User: The target is a bacterial RiboL-PSP-HEPN domain-containing protein.

Target sequence: MRNSLTLFNSNIAQAREISVLYDYLVATVAIPQQFDDLLRSQLVYAVSAFDKLMHDLVRIGMVQSFMGVRPRTGKYLSEPISMQVHTEMVQATIPPKEHVFEQALFRKFKVVSFQDPAKIADGLSYIWDESQKWQKIAASLGMPDAAVRTRLKLIADRRNAIVHEADIDPSTNTKFPIGKVESEGSLDFLGACGNAIANLVA

Starting minibinder: DDDDDDFIQEILAALIEIAKEMADADPDDRPSDMKDFIEKLEMMIKQMDKYGEDHEDDDEDRKIILKDLKKVIEKILKYLKKKIK

A model of the two together, with the target as the first chain:
């Protein structure tokens, strides 16, 4: 889990470097709105990094529970495996059965997105037996629970608009406005939220 | 994998360095610098096009980031070519 958090923090720092590029270009080319797509890319990069961190935490935590070094939650114990995966694990030698299990988890979570608060909480239930997950995360951030969940949902909705709808406001047929302060604020929030979750499930 | 992460980092780092040099350059004093910027940026576009051909199965977010970086490079090229007229 430590390596996944280090990579996440590195990816947030890289996404923040897009602000440096934006600042130089705005100062030099003098057409600032022509570079707003950099700020959209900054947001997409940060959400992608956060989603990857959530995937890594859930997968690694489930492998730890498989190996007996992490408590097994009710959701972990209820997770079905296919007869194919069971057979492969029973017959495993090199690579060992925990690697076979981890490969099955990669396939399981490949089509899952961990951006929406409910989806994140559902995924974390495999590795974290806490009934008030968002309350604990919000306490770690020094924020109200509702504010954390609302902020995550707004960020996820904006990323989906950028990726799937070219960020077009249908009422004006132009892109939704974006500012550097707004985009960097989203990076700061996702960075803090990712670190809080990783520390709570460590 | 590591190669994919390194490519975006390389493009972004290179583009930041060019942008810094452009911010310090005066096109009236150093017109040869403008031609050097154009050459570097055109090479970056070729590298990005080759990368895109080799990595068509990349995830959607990475493709959008690279597409947006390419559009930014194209805007800078248009600006620089206008300046050296």
């Amino acid at each position: 889990m430590r390596n996944s958090l280090t990579l996440f923090n590195s990816n947030i720092a890289q996404a923040r470097e897009i602000s440096v590029l934006y600042d130089y270009l705005v100062a030099t080319v003098a057409i600032p709105q022509q570079f707003d797509d950099l700020l959209r890319s900054q947001l997409v990069y940060a959400v992608s990094a956060f989603d990857k961190l959530m995937h890594d935490l859930v997968r690694i935590g489930m492998v730890q529970s498989f190996m007996g070094v992490r408590p097994r939650t009710g959701k972990y114990l209820s997770e079905p495996i296919s007869m194919q995966v069971h057979t492969e694990m029973v017959q495993a030698t090199i690579p060992p059965k925990e690697h076979v299990f981890e490969q099955a988890l990669f396939r399981k979570f490949k089509v899952v997105s961990f951006q929406d608060p409910a989806k994140i909480a559902d995924g974390l239930s495999y590795i974290w037996d806490e009934s008030q997950k968002w309350q604990k995360i919000a306490a770690s951030l020094g924020m109200p629970d509702a504010a954390v969940r609302t902020r995550l949902k707004l960020i996820a909705d904006r990323r989906n608009a950028i990726v799937h709808e070219a960020d077009i406001d249908p009422s004006t047929n132009t892109k939704f406005p974006i500012g550097k302060v707004e985009s960097e604020g989203s990076l700061d929030f996702l960075g803090a939220c990712g670190n809080a979750i990783a520390n709570l499930v460590a | 994998d590591d190669d994919d992460d390194d490519f975006i980092q390389e493009i972004l780092a290179a583009l930041i360095e060019i942008a810094k040099e452009m911010a310090d350059a005066d096109p009236d004093d150093r017109p040869s610098d403008m031609k050097d910027f154009i050459e570097k940026l055109e090479m970056m576009i070729k590298q990005m096009d080759k990368y895109g051909e080799d990595h068509e199965d990349d995830d959607e977010d990475r493709k959008i980031i690279l597409k947006d970086l390419k559009k930014v490079i194209e805007k800078i090229l248009k600006y620089l070519k206008k300046k050296i007229k």

Reply: All structures and binding effects here are computed estimates, which only experiments could confirm.

User: What does I16F/D61Y/K75T do to the binder?

Reply: This variant comes out far behind in the prediction. In the parent sequence, I16 rests against target E17, V20 and L21, D61 forms a salt bridge with target R159, and K75 hydrogen-bonds to the backbone of target Q34. The variant has no reliable docked structure. Losing the charge pair is a plausible cost, but the swaps cannot be separated.

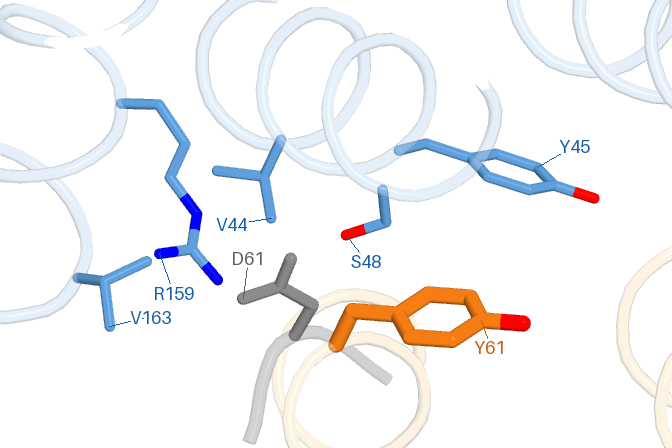
Binder D61Y near target V44, S48 and R159, with the old side chain gray, the new one orange and target residues blue. Each close-up shows one of several predicted models, with close polar atoms joined by dashes; the text follows the consensus of the predictions, so the two can differ.

User: How about Q9V/A19G?

Reply: It is predicted to bind much more weakly. V9 still meets target Q14, but glycine lacks the methyl group that A19 sets against target Y24. Binder L12 also loses target L21, and binder K75 loses target F35. Looser packing may contribute, though neither swap can be blamed alone.

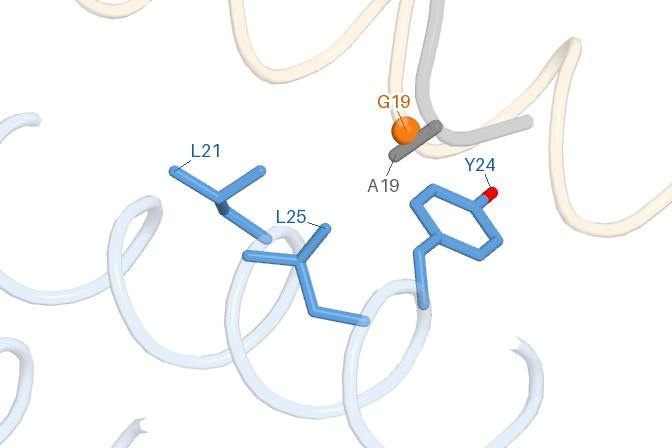
Binder A19G beside target L21, Y24 and L25.

User: And A23F/E60D/I76V?

Reply: The prediction is essentially unchanged, so the parent sequence stays. On helix 1, F23 keeps target Y24 and reaches A27. On helix 3, V76 keeps target L25 and adds F35, while D60 gives up a glancing touch on target V163. The added hydrophobic contact brings no net gain here.

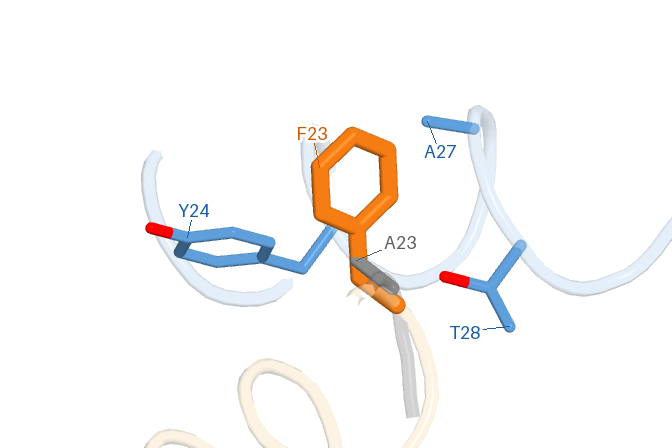
Binder A23F with target Y24, A27 and T28.

User: What happens with I16L/E39K?

Reply: It underperforms in silico. L16 retains target V20 and L21 but trades E17 for Y24, and binder L12 slips off target L21. Position 39, on helix 2, makes no lasting target contact either way. Leucine's different branching may fit less well, although the charge reversal could also matter.

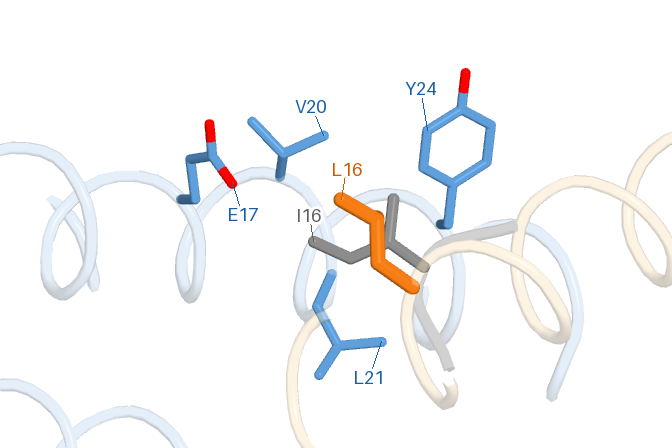
Binder I16L among target E17, V20, L21 and Y24.

User: What about K20E/D68L?

Reply: It comes out about level in the prediction and is not kept. E20 lies against target Y24 as the lysine does. L68 removes a negative charge near target D37 and touches D37, R40 and S41, but sacrifices a hydrogen bond to S41. Gains and losses may cancel, within position 68 or between the swaps.

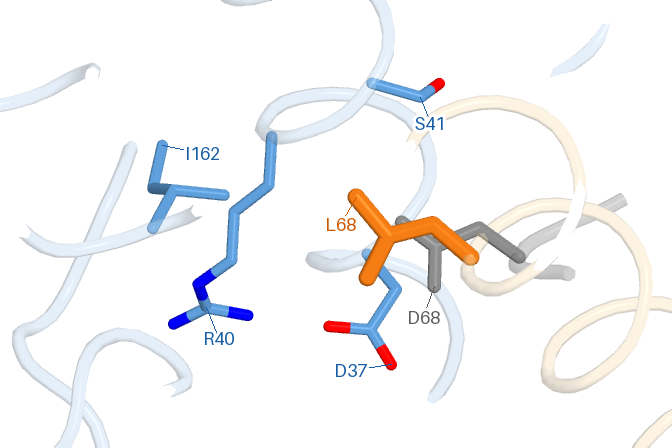
Binder D68L facing target D37, R40 and S41.

User: How does Q9V/L69W/I76V fare?

Reply: It is predicted to bind more tightly and becomes the parent sequence. L69, on helix 3, only grazes target L21 and L38, whereas W69 settles against I18 and L38 and hydrogen-bonds to S41, a bond that binder D68 gives up. V9 keeps target Q14, and V76 adds target F35. Tryptophan's broad ring and NH donor plausibly suit this partly polar patch, though its contribution is not isolated.

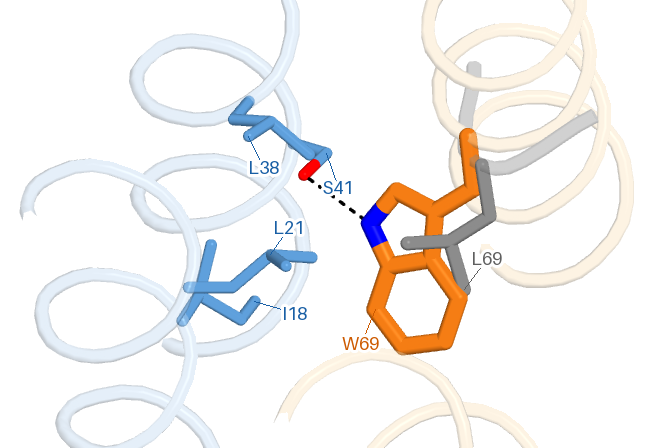
Binder L69W amid target I18, L21, L38 and S41.

User: What does E60L/D61I/K75W do?

Reply: It underperforms badly in silico, with no dependable placement on the target. In the parent sequence, E60 hydrogen-bonds to target H164, D61 pairs with target R159, and K75 bonds to the backbone of target Q34. Leucine and isoleucine side chains cannot make such polar links, and tryptophan has a very different shape from lysine, which may explain the drop.

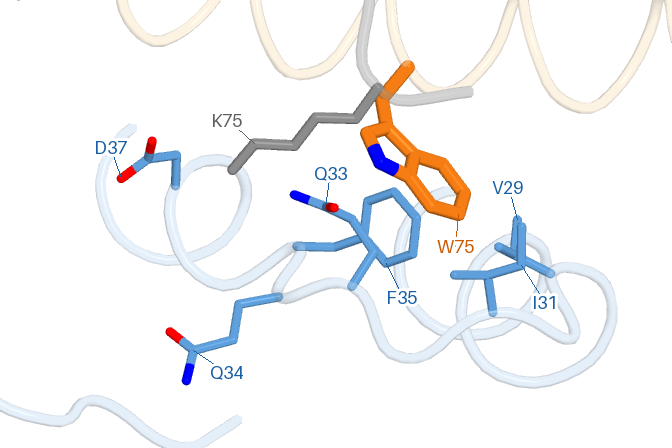
Binder K75W near target I31, Q34 and F35.

User: And A19G/E56P/E60D?

Reply: Predicted binding hardly moves, and the swaps are not carried forward. G19 loosens its contact with target Y24, D60 loses target V163 and H164, and loop residue P56 stays off the target. Meanwhile, binder I16 reaches Y24, and the backbone of binder A23 bonds to target T28, perhaps compensating. In this setting, neither A19 nor E60 appears essential.

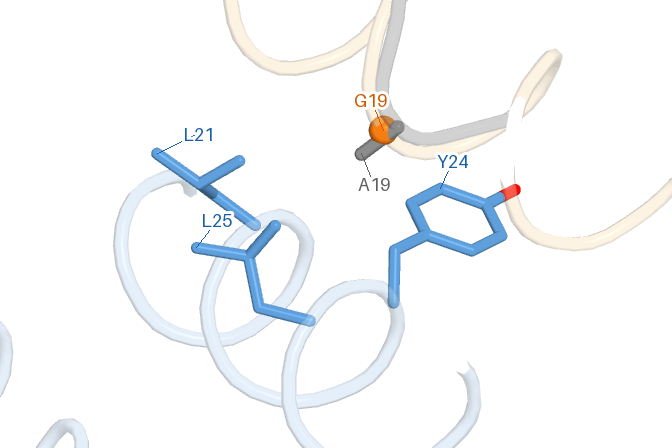
Binder A19G alongside target L21, Y24 and L25.

User: What about E60Q/W69Q?

Reply: Much weaker binding is predicted, and the binding arrangement becomes uncertain. Glutamine can hydrogen-bond, but it lacks the ring that W69 lays against target I18 and L38. Since the previous variant tolerates losing the contacts of E60, W69Q is the likelier cause.

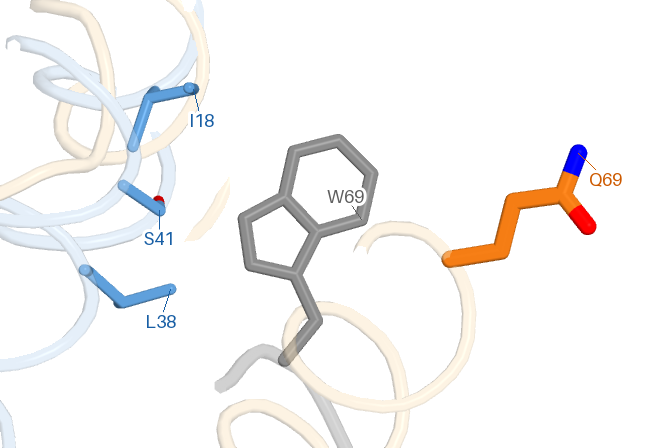
Binder W69Q, overlaid on the parent sequence's pose, with target I18, L38 and S41.

User: How does L12F/D61H/I64F compare?

Reply: It falls far behind in the prediction. In the parent sequence, L12 nestles among target E17, I18 and L21, D61 sits by target V44, S48 and R159, and I64 skims target V163. Rings may crowd these sites, and histidine removes the negative charge facing R159, but there is no trustworthy structure to check this against.

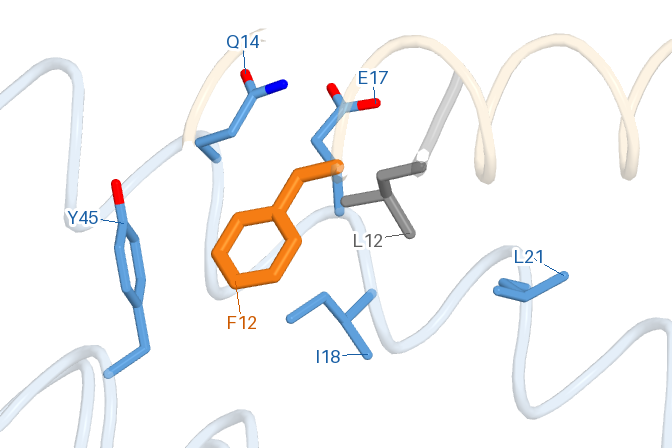
Binder L12F among target E17, I18 and L21.

User: What is the outcome for L15I/I16V/E60L?

Reply: This variant is predicted to bind far more weakly, and its position on the target is unresolved. Binder L15 and I16 both meet target L21 in the parent sequence, so rebranching one and shortening the other may spoil a close fit. L60 also cannot hydrogen-bond to target H164. Conservative-looking swaps are not necessarily safe in combination.

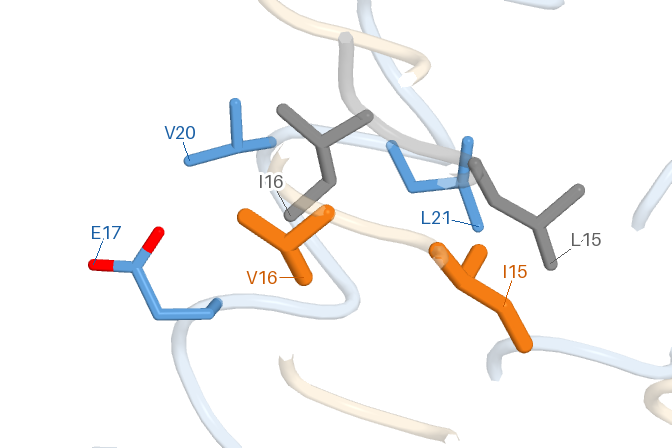
Binder L15I/I16V beside target E17, V20 and L21.

User: And I8W/I16V/A19T?

Reply: It underperforms by a wide margin in silico, leaving no credible complex to inspect. All the swaps alter the contact face of helix 1, where I8 meets target Y45, I16 meets target E17, V20 and L21, and A19 meets target Y24. Extra bulk at 8 and 19, with less reach at 16, could keep the helix from seating.

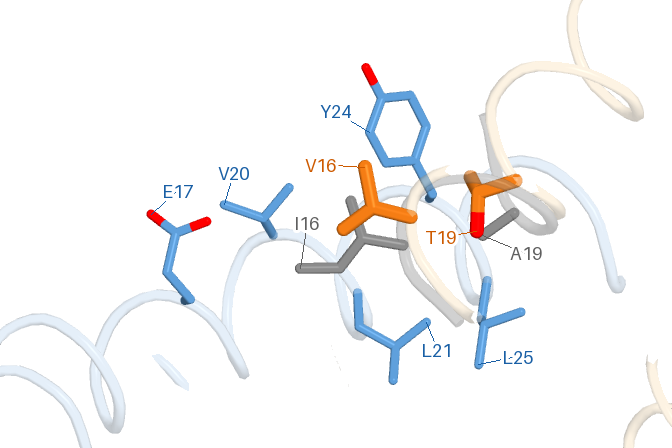
Binder I16V/A19T, superimposed on the parent sequence's pose, with target V20, L21 and Y24.

User: What does M22F/I65V/D68N change?

Reply: It roughly ties in the prediction, so the parent sequence stands. F22 still touches target T28, and V65 keeps target S41, V44 and Y45. N68 removes the like charge beside target D37, while binder K75 loses its bond to target Q34. The largely preserved packing may explain the even result.

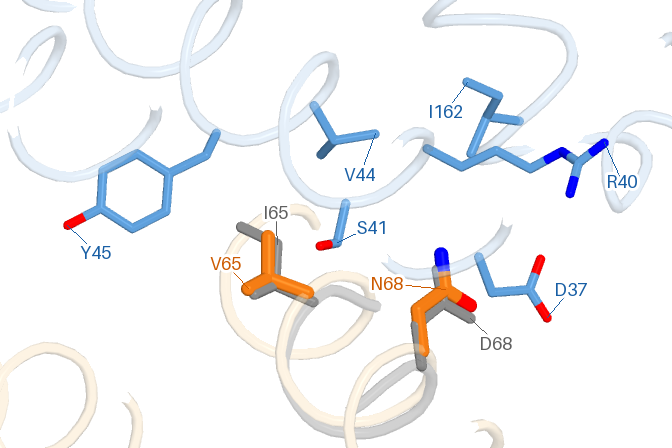
Binder I65V/D68N with target D37, S41, V44 and Y45.

User: How about V72A/V76I?

Reply: The prediction puts it far behind. A72 still reaches target F35 and L38, though with a smaller side chain, and I76 keeps target L25 but loses F35. On helix 1, L12 and I16 lose target E17, and I16 also loses target V20. These helix 3 swaps may therefore shift how the whole binder sits.

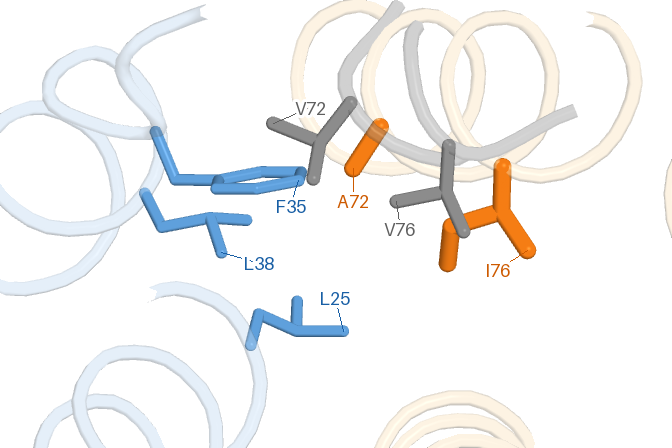
Binder V72A/V76I near target L25, F35 and L38.

User: What happens with V9A/L15V/Y79I?

Reply: Predicted binding is much weaker, with no well-defined docking. Each swap shrinks a contacting side chain: V9 at target Q14, L15 at target L21, and Y79 at target V29 and I31. Trimming them together probably removes too much contact surface, but their individual shares are unknown.

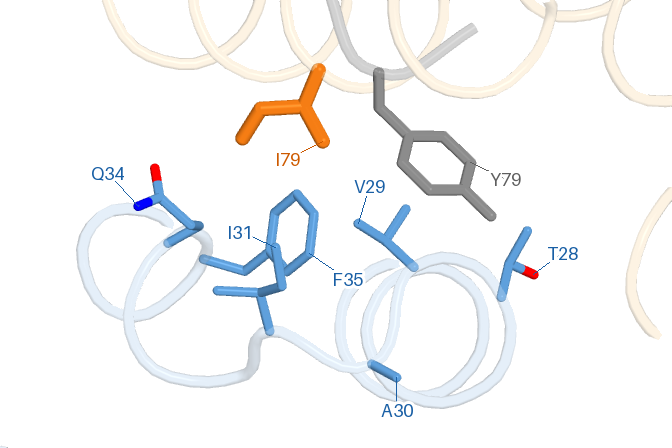
Binder Y79I by target T28, V29 and I31.

User: And M22L/W69Y?

Reply: It comes out behind in the prediction. Y69 keeps target I18 and L38 but not the hydrogen bond to S41, which passes to binder D68. L22 only brushes target T28, binder I8 loses target Y45, and binder V76 loses target L25. Tyrosine seems an incomplete substitute for tryptophan, though M22L may share the cost.

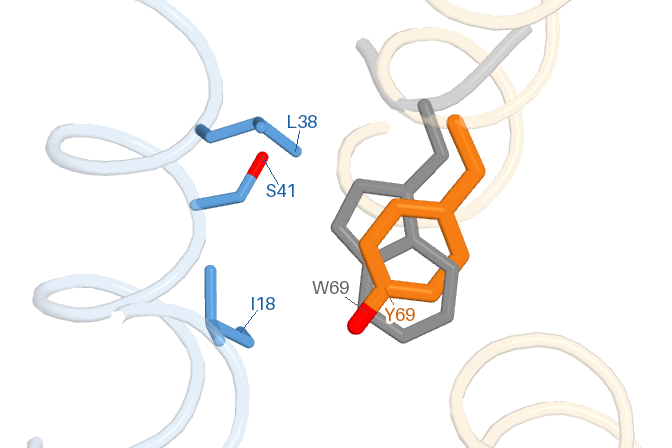
Binder W69Y with target I18, L38 and S41.

User: What about E60Q/D61E?

Reply: This pair underperforms in silico. Q60 stays against target V163 but loses the bond to H164. E61 preserves the salt bridge with target R159 and the contact with V44, yet leaves S48. Because an earlier variant tolerates losing the H164 bond, the longer acid at 61 is the likelier problem, suggesting that length matters as well as charge.

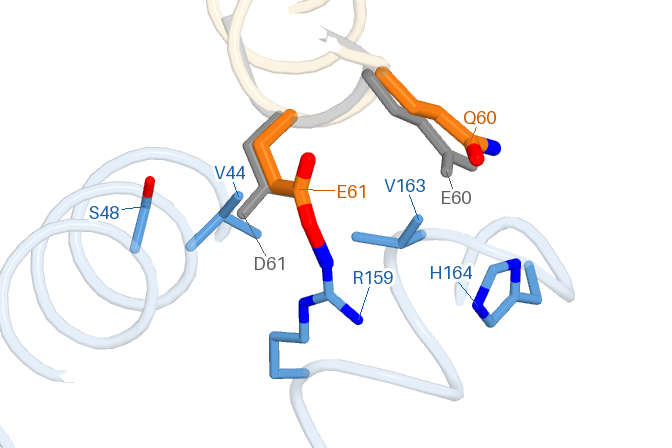
Binder E60Q/D61E near target S48, R159, V163 and H164.

User: How does A23Y/D68L do?

Reply: It outperforms the parent sequence in silico and replaces it. Y23 keeps target Y24 and extends to A27. L68 removes the like charge beside target D37 and spreads across D37, R40 and S41, although binder W69 loses target L38.

D68L brings no net gain earlier, alongside K20E. Here W69 already supplies the S41 hydrogen bond, so giving up the aspartate may cost less. The tyrosine could also contribute, and neither swap is tested alone.

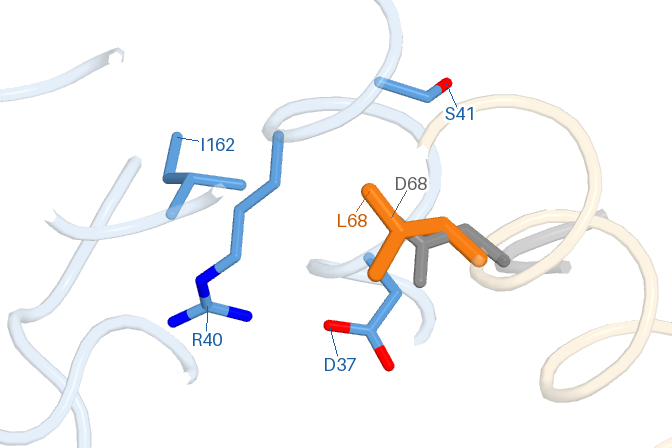
Binder D68L beside target D37, R40 and S41.

User: Which design is best overall?

Reply: The predictions favor Q9V/A23Y/D68L/L69W/I76V, which is expected to bind more tightly than the starting design.

Its sequence: DDDDDDFIVEILAALIEIAKEMYDADPDDRPSDMKDFIEKLEMMIKQMDKYGEDHEDDDEDRKIILKLWKKVIEKVLKYLKKKIK

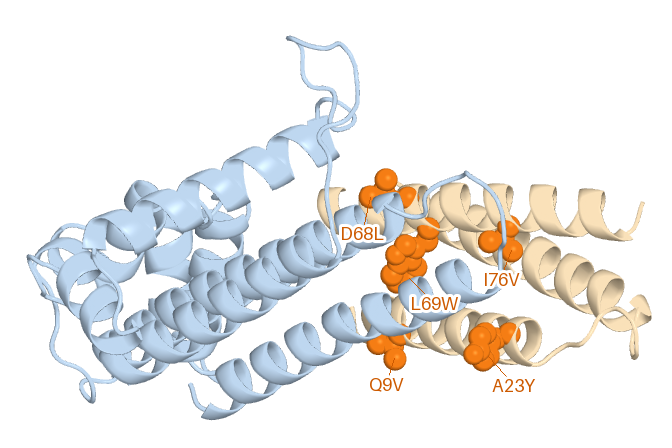
The final complex, with the target pale blue, the binder pale orange and side chains that differ from the start as orange spheres.

User: What does this target want from a binder?

Reply: The predictions favor a closely fitted, mostly hydrophobic face on helices 1 and 3, with a few well-placed polar groups. Because the swaps come in groups, each positional preference is an inference.

On helix 1, they favor L12, L15 and I16 around target L21, with room for an aromatic ring at 23 beside target Y24 and A27. On helix 3, they favor a short acid at 61 for target R159, and tryptophan at 69 for target I18 and S41. With that tryptophan present, leucine at 68 suits the spot beside acidic target D37. Valines at 72 and 76 cover target L25, F35 and L38, and Y79 reaches the target loop at V29.

Binder positions 20, 22, 56, 60 and 65 accept at least some change. The predictions argue against combinations that remove or lengthen the acid at 61, replace W69, reshape the aliphatic side chains around target L21, or shrink V72 or Y79.